The binder covered a patch of strands and neighbouring loops on a primosomal protein N C-terminal domain-containing protein from Candidatus Aminicenantes bacterium. The strands offered leucines flanked by glutamines and a lysine, while the loops added prolines and aromatic rings.

Target sequence: MREQLGYPPFSHLACLRLRGNSKKQTAEAVRDLSRGIRDILLRWPKRRKEIQVLGPVEAPISRIKGKYRWQILVKSKSASLLQHLLNEIERLSKKLLRSSGVHLILDVDPYQMI

Starting design, an 82-residue helical minibinder: SKREEVRRLREAAEKQKKKVEEAKKKYGKITPEIKEWIEEAEKMGKELKKMGDDPEALIPVLKELLTELMMALVGILQANAQ

Modelled complex:
């Protein structure tokens, strides 16, 4: 249960979208990234309770020309902690995905429409 | 404009709610966390119906509603991916 003194936004959400042309390579890259995210959080023992990670799951969207799409959700009440994690994830992904043909898109606050 | 943002958020929430409802019907495993996200989304939907038309008041509630619905959908998919 969440207790809030007023209306949102008390939560910040980011969606990590991964896509690739190879089913096996995309799933492997997603698994490796998920492991890397877990490893990052283990180095933050006092703060990892402030972050919730869901996924990875394959997107349920209809087929798009042999593209394989995965998503991971990251949620935190702390915007600064979320941004710090996203920076680390971006650095990690440049190493993990460079040779894989898999692309990461970071969709921060995916509901904001300006 | 903020009124335009409210309209877009309402449309996104309706689409996401339909996806959650379809996933609930299709998949059998609904964990306590998933139930909590769905219940919070339902509570916020009811609260939105009681609120006026002030975009500054509506936008935060719509964003949290969308957050709960996205968490619920991904939770259902993850719990049932095995």
């Amino acid at each position: 249960m969440r207790e809030q003194l007023g209306y949102p936004p008390f939560s910040h959400l980011a969606c990590l979208r991964l896509r690739g042309n190879s089913k096996k390579q995309t799933a492997e890259a997603v698994r490796d990234l998920s492991r890397g995210i877990r490893d990052i959080l283990l180095r933050w023992p006092k703060r990892r309770k402030e972050i919730q990670v869901l996924g990875p799951v394959e997107a349920p969207i209809s087929r798009i020309k042999g593209k394989y799409r995965w998503q991971i959700l990251v949620k935190s009440k702390s915007a600064s902690l979320l941004q710090h994690l996203l920076n680390e994830i971006e650095r990690l992904s440049k190493k993990l995905l460079r040779s894989s043909g898999v692309h990461l898109i970071l969709d921060v606050d995916p509901y904001q429409m300006i | 404009s903020k009124r335009e943002e409210v309209r877009r958020l309402r449309e996104a929430a309706e689409k996401q709610k339909k996806k959650v409802e379809e996933a609930k019907k299709k998949y059998g495993k609904i964990t306590p966390e998933i139930k909590e996200w769905i219940e919070e989304a339902e509570k916020m939907g009811k609260e939105l119906k009681k609120m006026g038309d002030d975009p500054e008041a509506l936008i935060p509630v719509l964003k949290e509603l969308l957050t709960e619905l996205m968490m619920a959908l991904v939770g259902i998919l993850q719990a049932n991916a095995q």

All structures and binding effects described here were computed, and none was measured. The starting design laid its third helix across the patch, with support from the second, and served as the first running best.

In trial 1, the model suggested that Trp37Gln lowered affinity. The tryptophan, on helix 2, had rested against target Leu54, and with glutamine there the binder could not be placed reliably. A smaller, polar side chain was probably poor cover for that leucine. The mutation was dropped.

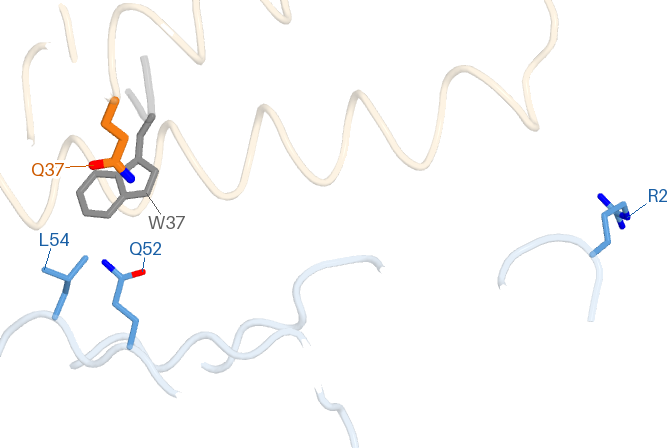
Trp37Gln near target Arg2, Gln52 and Leu54, with the old side chain in gray, the new one in orange and target residues in blue. Throughout, dashed lines are the polar contacts of just the one model drawn; the text counts only contacts that most of the models share.

Trial 2, Pro60Ile+Lys63Met, was predicted to be worse than the running best and was discarded. On helix 3, Pro60 had leaned on target Tyr7, while Lys63 had grazed target Asp109 and Tyr111. The variant gave no trustworthy complex, and the loss could not be assigned to either mutation.

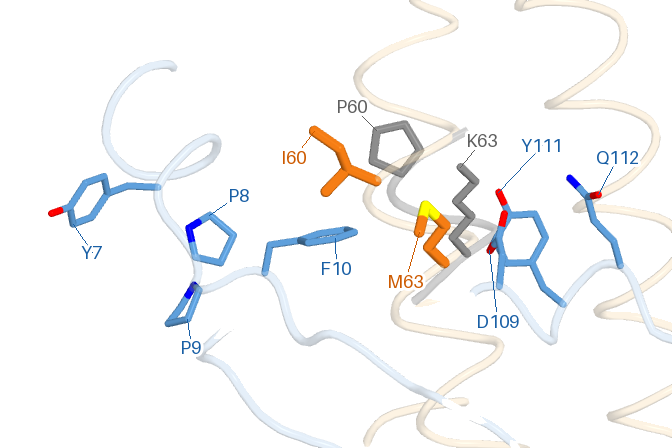
Pro60Ile+Lys63Met near target Tyr7, Phe10, Asp109 and Tyr111.

Once Met70Trp was introduced in trial 3, predicted binding weakened. Met70, midway along helix 3, had nestled among target Leu13, Leu73 and Pro110. With tryptophan the binding mode became uncertain, suggesting that a rigid double ring fitted poorly where a flexible chain had lain. Methionine stayed.

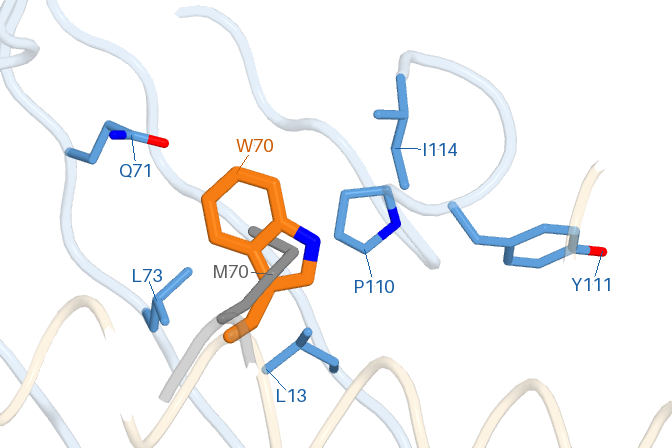
Met70Trp among target Leu13, Leu73, Pro110 and Tyr111.

In trial 4, the model suggested that Glu64Ala+Leu66Gln left affinity about where it was. On helix 3, Glu64 had only brushed target Pro8, Ser11 and Lys75, and alanine brushed Tyr7 instead. Gln66 kept the leucine's contact with target Tyr111. The binder shifted, and its Gln78 left target Val57. Little of value seemed to be lost or gained, and the pair was not kept.

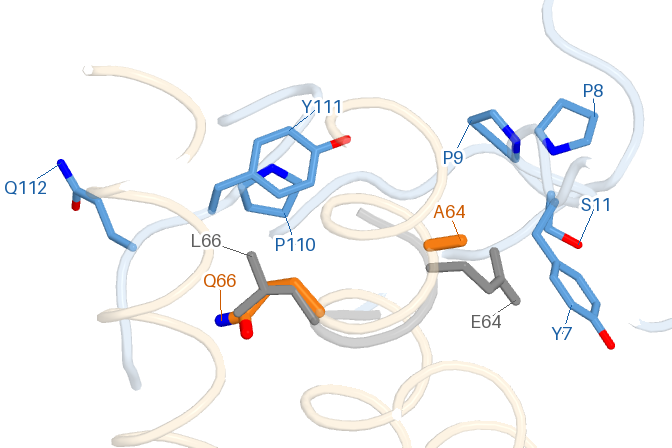
Glu64Ala+Leu66Gln near target Tyr7, Pro8, Ser11 and Tyr111.

Trial 5, Lys19Arg+Met51Ala, was predicted to be better than the running best and replaced it. Neither position 19 on helix 1 nor position 51 on helix 2 touched the target consistently, before or after. Elsewhere, binder Ala12 gained a contact with target Ile114. An indirect effect on the helices was possible, but contacts at the mutated sites did not explain the gain.

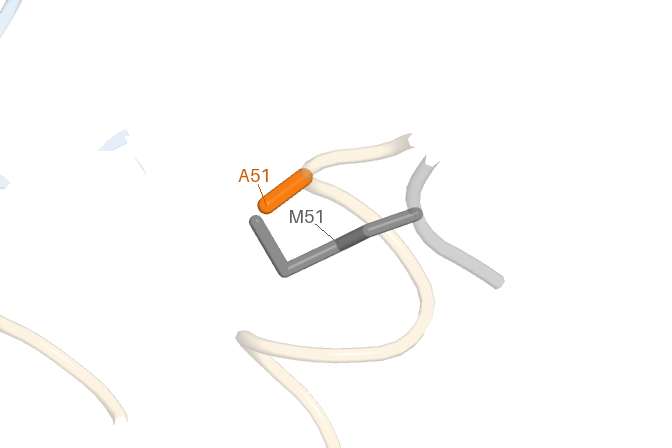
Met51Ala, with no target residue close enough to be drawn.

With Trp37Asp+Ala57Lys in trial 6, the design became a far weaker binder in the model. Ala57, on helix 3, had no lasting target contact, whereas Trp37 had covered target Leu54. No reliable complex emerged. A charge in place of the ring was the likelier cause, in line with trial 1, though it was not tested alone. Both mutations were dropped.

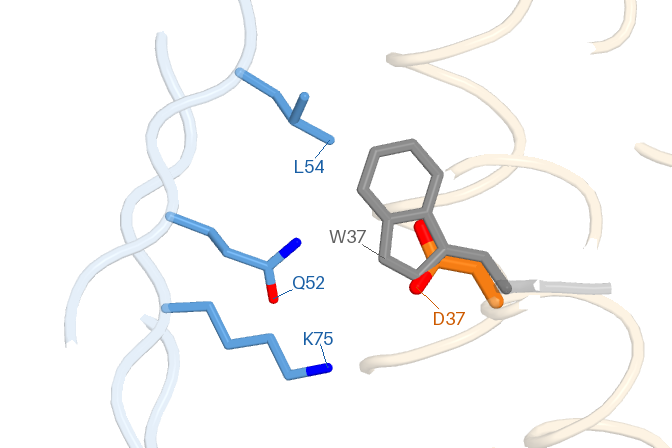
Trp37Asp near target Gln52, Leu54 and Lys75.

In trial 7, the model indicated that Glu5Gln+Met71Phe left affinity roughly unchanged. Position 5, on helix 1, traded a faint contact with target Gln112 for one with Tyr111. On helix 3, Phe71 kept methionine's target partners, Gln52, Leu54, Leu73 and Lys75, and added Leu13 and Val74. Binder Trp37 gained a hydrogen bond to target Gln52, but binder Ala12 lost target Ile114. These changes may have cancelled, and the running best stood.

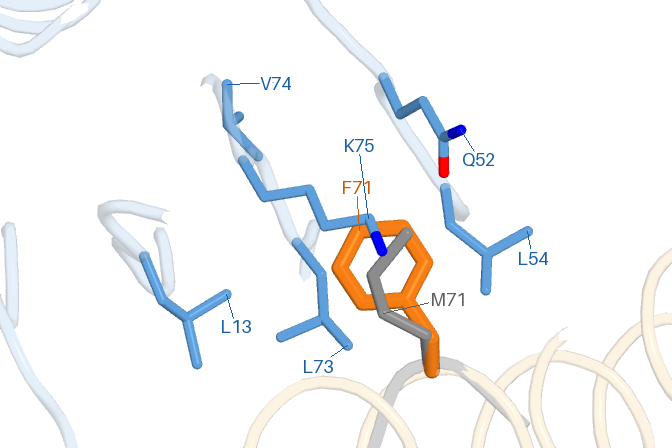
Met71Phe among target Leu13, Gln52, Leu54, Leu73, Val74 and Lys75.

Trial 8, Ala57Glu+Leu66Met, was computed to be about equivalent to the running best and was not adopted. Position 57 still had no settled partner, and methionine met target Tyr111 as leucine had. One medium-sized nonpolar chain apparently served as well as another.

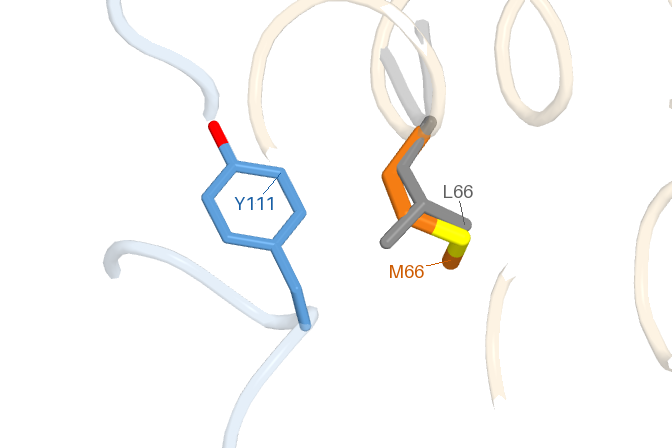
Leu66Met beside target Tyr111.

Once Trp37Asp+Thr67Phe was introduced in trial 9, predicted binding became far weaker. Thr67, on helix 3, had sat against target Leu13 and Lys75 and hydrogen-bonded to Tyr111. Phenylalanine could not form that bond, aspartate removed the ring over target Leu54, and the binder's placement became unreliable. Since Trp37Asp had already accompanied a large loss, the cost of Thr67Phe itself remained unknown. Neither was kept.

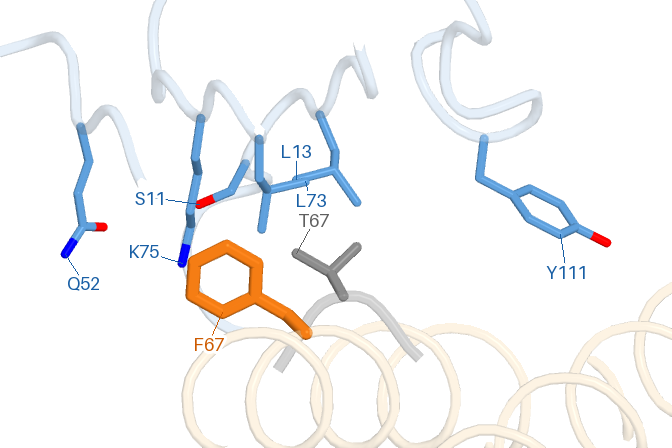
Thr67Phe near target Leu13, Lys75 and Tyr111.

In trial 10, the model suggested that Pro60Lys+Gly75Ala left affinity far lower. In the running best, Pro60 lay against target Phe10, and Gly75, further along helix 3, skimmed target Leu54. Lysine may have suited the aromatic loop poorly, or alanine's methyl group may have crowded the leucine. Without a dependable structure or single mutants, the cause stayed open. The pair was rejected.

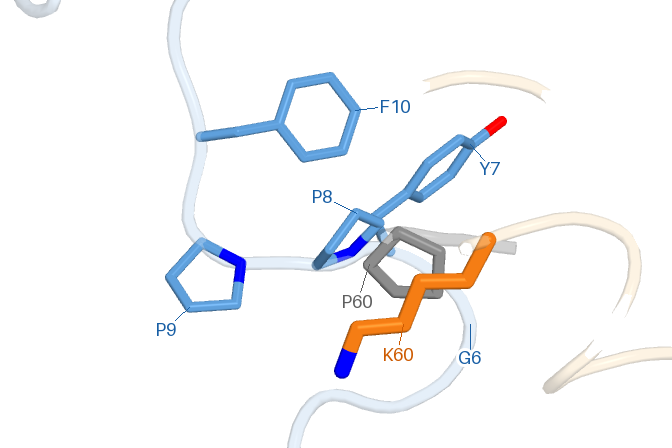
Pro60Lys near target Tyr7, Pro8, Pro9 and Phe10.

Trial 11, Glu64Arg+Leu66Gly, was modelled as worse than the running best and was set aside. By now Glu64 lay against target Phe10 and hydrogen-bonded to the backbone of Ser11, whereas arginine merely grazed target Pro9. Glycine, a poor helix former, gave up leucine's contact with target Tyr111. The binder moved, separating its Pro60 from target Phe10 and its Met71 from target Leu73, and breaking its Thr67 hydrogen bond. Either mutation could have contributed.

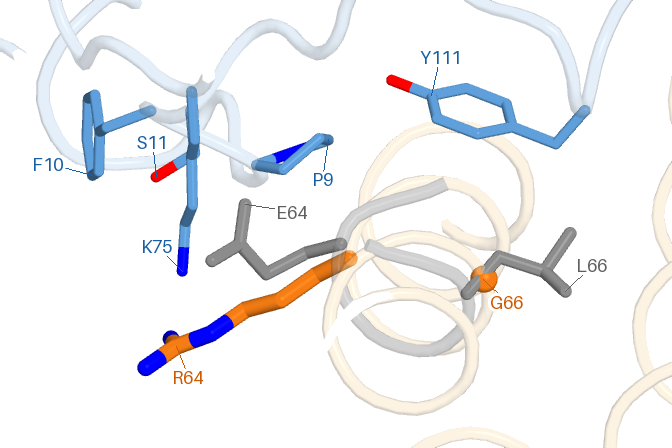
Glu64Arg+Leu66Gly near target Pro9, Phe10, Ser11 and Tyr111.

With Glu64Tyr alone, in trial 12, the design became a weaker predicted binder. Tyrosine found no stable partner to replace glutamate's contacts with target Phe10 and Ser11, which probably explained the loss. Alanine had been tolerated in trial 4, but in a design where Glu64 was only loosely engaged. Glutamate was retained.

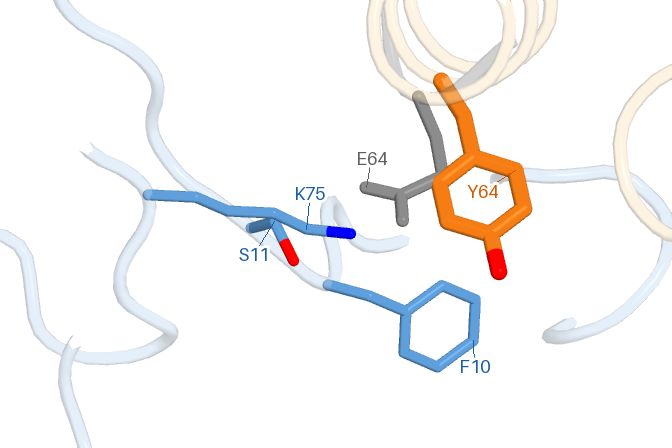
Glu64Tyr near target Phe10, Ser11 and Lys75.

In trial 13, the model suggested that Leu66Tyr raised affinity, making this variant the running best. Tyrosine lay against target Tyr111 as leucine had, although binder Met70 lost touch with target Pro110. A broad aromatic face plausibly matched the target's ring better than leucine, or than the glutamine and methionine of the earlier neutral pairs.

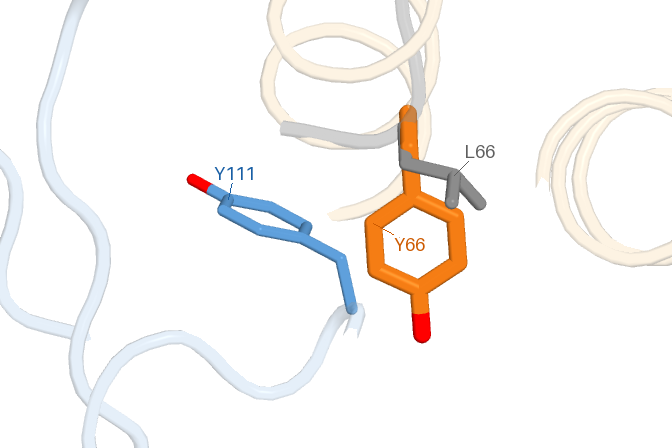
Leu66Tyr beside target Tyr111.

Trial 14, Lys15Arg+Met70Arg, was predicted to be far worse than the running best and was discarded. Lys15, on helix 1, had no regular target contact, while Met70 had rested on target Leu13 and Leu73. The variant had no convincing placement. Burying a charge against leucines is costly, so suspicion fell on Met70Arg, although the pair did not isolate it.

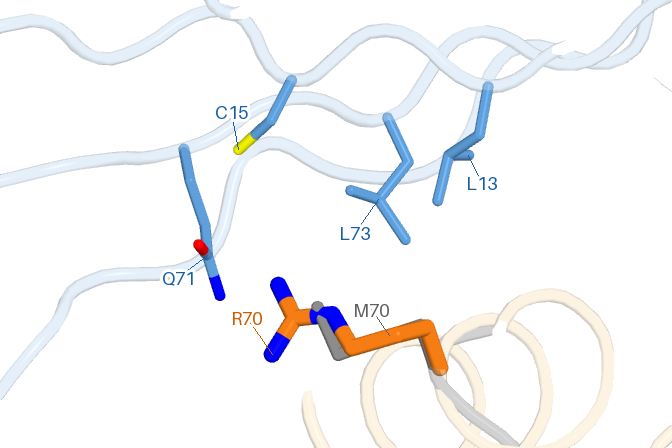
Met70Arg, with the variant laid onto the earlier design's pose, near target Leu13, Cys15, Gln71 and Leu73.

Once Glu5Gln+Val74Ile was introduced in trial 15, modelled binding weakened. Position 5 made no consistent contact in either form, and Ile74, on helix 3, touched target Leu54, Val57 and Leu73 just as valine had. The contacts did not explain the loss, though the extra carbon might have strained a snug fit. The running best stood.

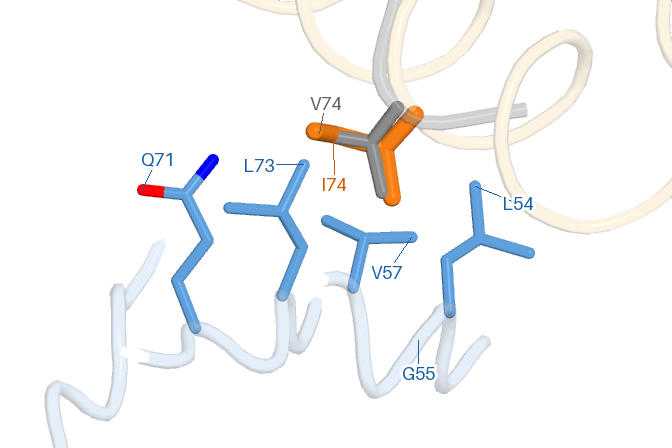
Val74Ile among target Leu54, Val57 and Leu73.

In trial 16, the model indicated that Trp37Ile+Gly75Ile left affinity far lower. Both positions had faced target Leu54, the tryptophan closely and the glycine lightly, and the variant could not be positioned with confidence. Nonpolar character alone seemed insufficient, perhaps because one site lost a broad ring while the other gained bulk. Both mutations were dropped.

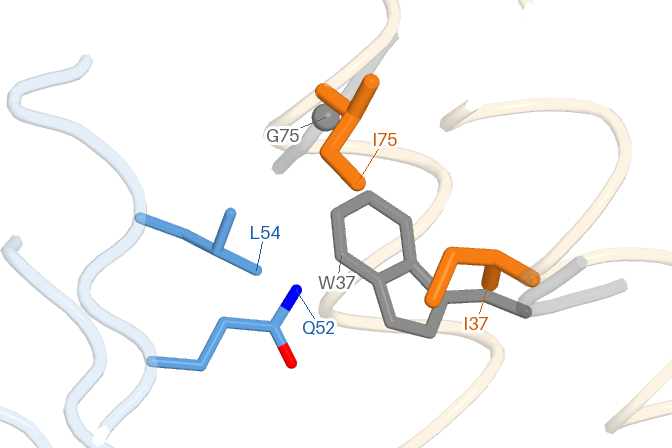
Trp37Ile+Gly75Ile near target Gln52 and Leu54.

Trial 17, Met71Phe+Leu73Tyr, was predicted to be better than the running best and took its place. Phe71 again added target Leu13 and Val74 to methionine's contacts. Binder position 73, also on helix 3 and previously without a steady partner, now grazed target Pro60, and binder Gln78 gained contact with target Val57. Met71Phe had been part of a neutral pair in trial 7, so the gain could have reflected either ring, their combination or the presence of binder Tyr66.

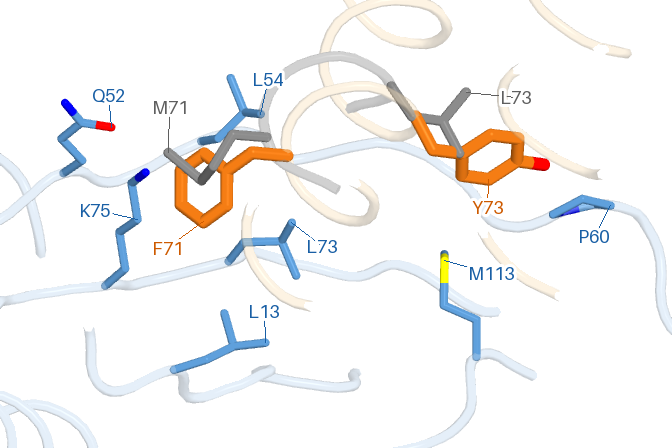
Met71Phe+Leu73Tyr near target Leu13, Leu54, Pro60, Leu73 and Met113.

With Arg19Gly+Glu68Gly in trial 18, the design became a far weaker predicted binder. Glu68, on helix 3, had formed a salt bridge with target Lys75; in the shifted complex, Gly68 made a backbone hydrogen bond to target Tyr7 instead. Position 19 exchanged a slight contact with target Met113 for one with Pro60. Helix 1 gained contacts with target Tyr111, Ile114 and Pro60, but binder Trp37, Pro60 and Glu64 lost their holds on target Leu54, Phe10 and Ser11, respectively. The missing salt bridge and the helix-weakening glycines were both plausible causes, and the pair was rejected.

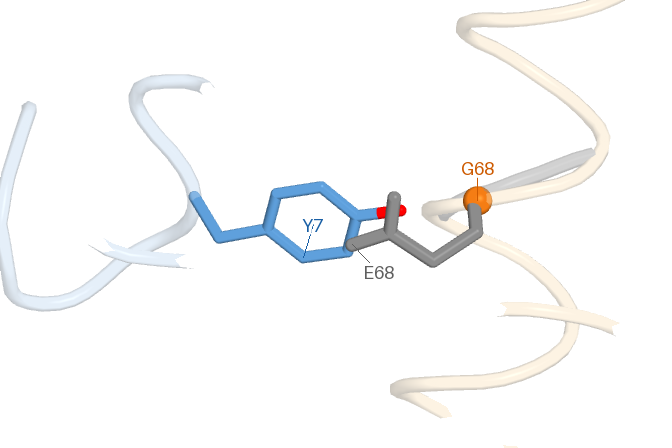
Glu68Gly near target Tyr7, with the old binder laid onto the new pose.

The overall best design came from trial 17 and carried Lys19Arg+Met51Ala+Leu66Tyr+Met71Phe+Leu73Tyr. It was predicted to bind far better than the start, with a confidently modelled interface.

Final sequence: SKREEVRRLREAAEKQKKRVEEAKKKYGKITPEIKEWIEEAEKMGKELKKAGDDPEALIPVLKELYTELMFAYVGILQANAQ

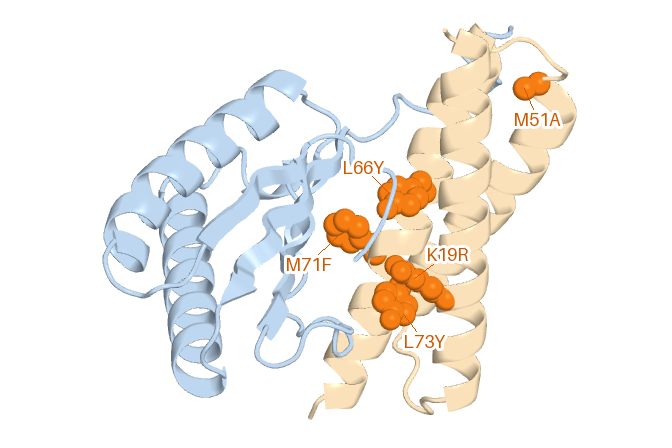
The whole final complex, with the target in pale blue, the binder in pale orange and side chains that differ from the start as orange spheres.

The predictions favored a binder whose third helix presented a closely fitted, largely nonpolar face to target Leu13, Leu54 and Leu73. That face comprised small Thr67, flexible Met70, phenylalanine or methionine at 71, and compact Val74, with Trp37 reaching over from helix 2. Tyrosine at 66, against target Tyr111, was the only improvement traced to a single mutation. Around this centre, the favored design kept Pro60 and Val61 on target Phe10, Glu64 bonded to the backbone of target Ser11, Glu68 paired with target Lys75, and Gln78 bonded to the backbone of target Gly55.

The predictions argued most directly against glutamine at binder position 37, tryptophan at 70 and tyrosine at 64. Less certainly, because the mutations came in pairs, they also favored avoiding charge at 37 or 70, replacement of Pro60, extra bulk at 74 or 75, and glycine at 19, 66 or 68.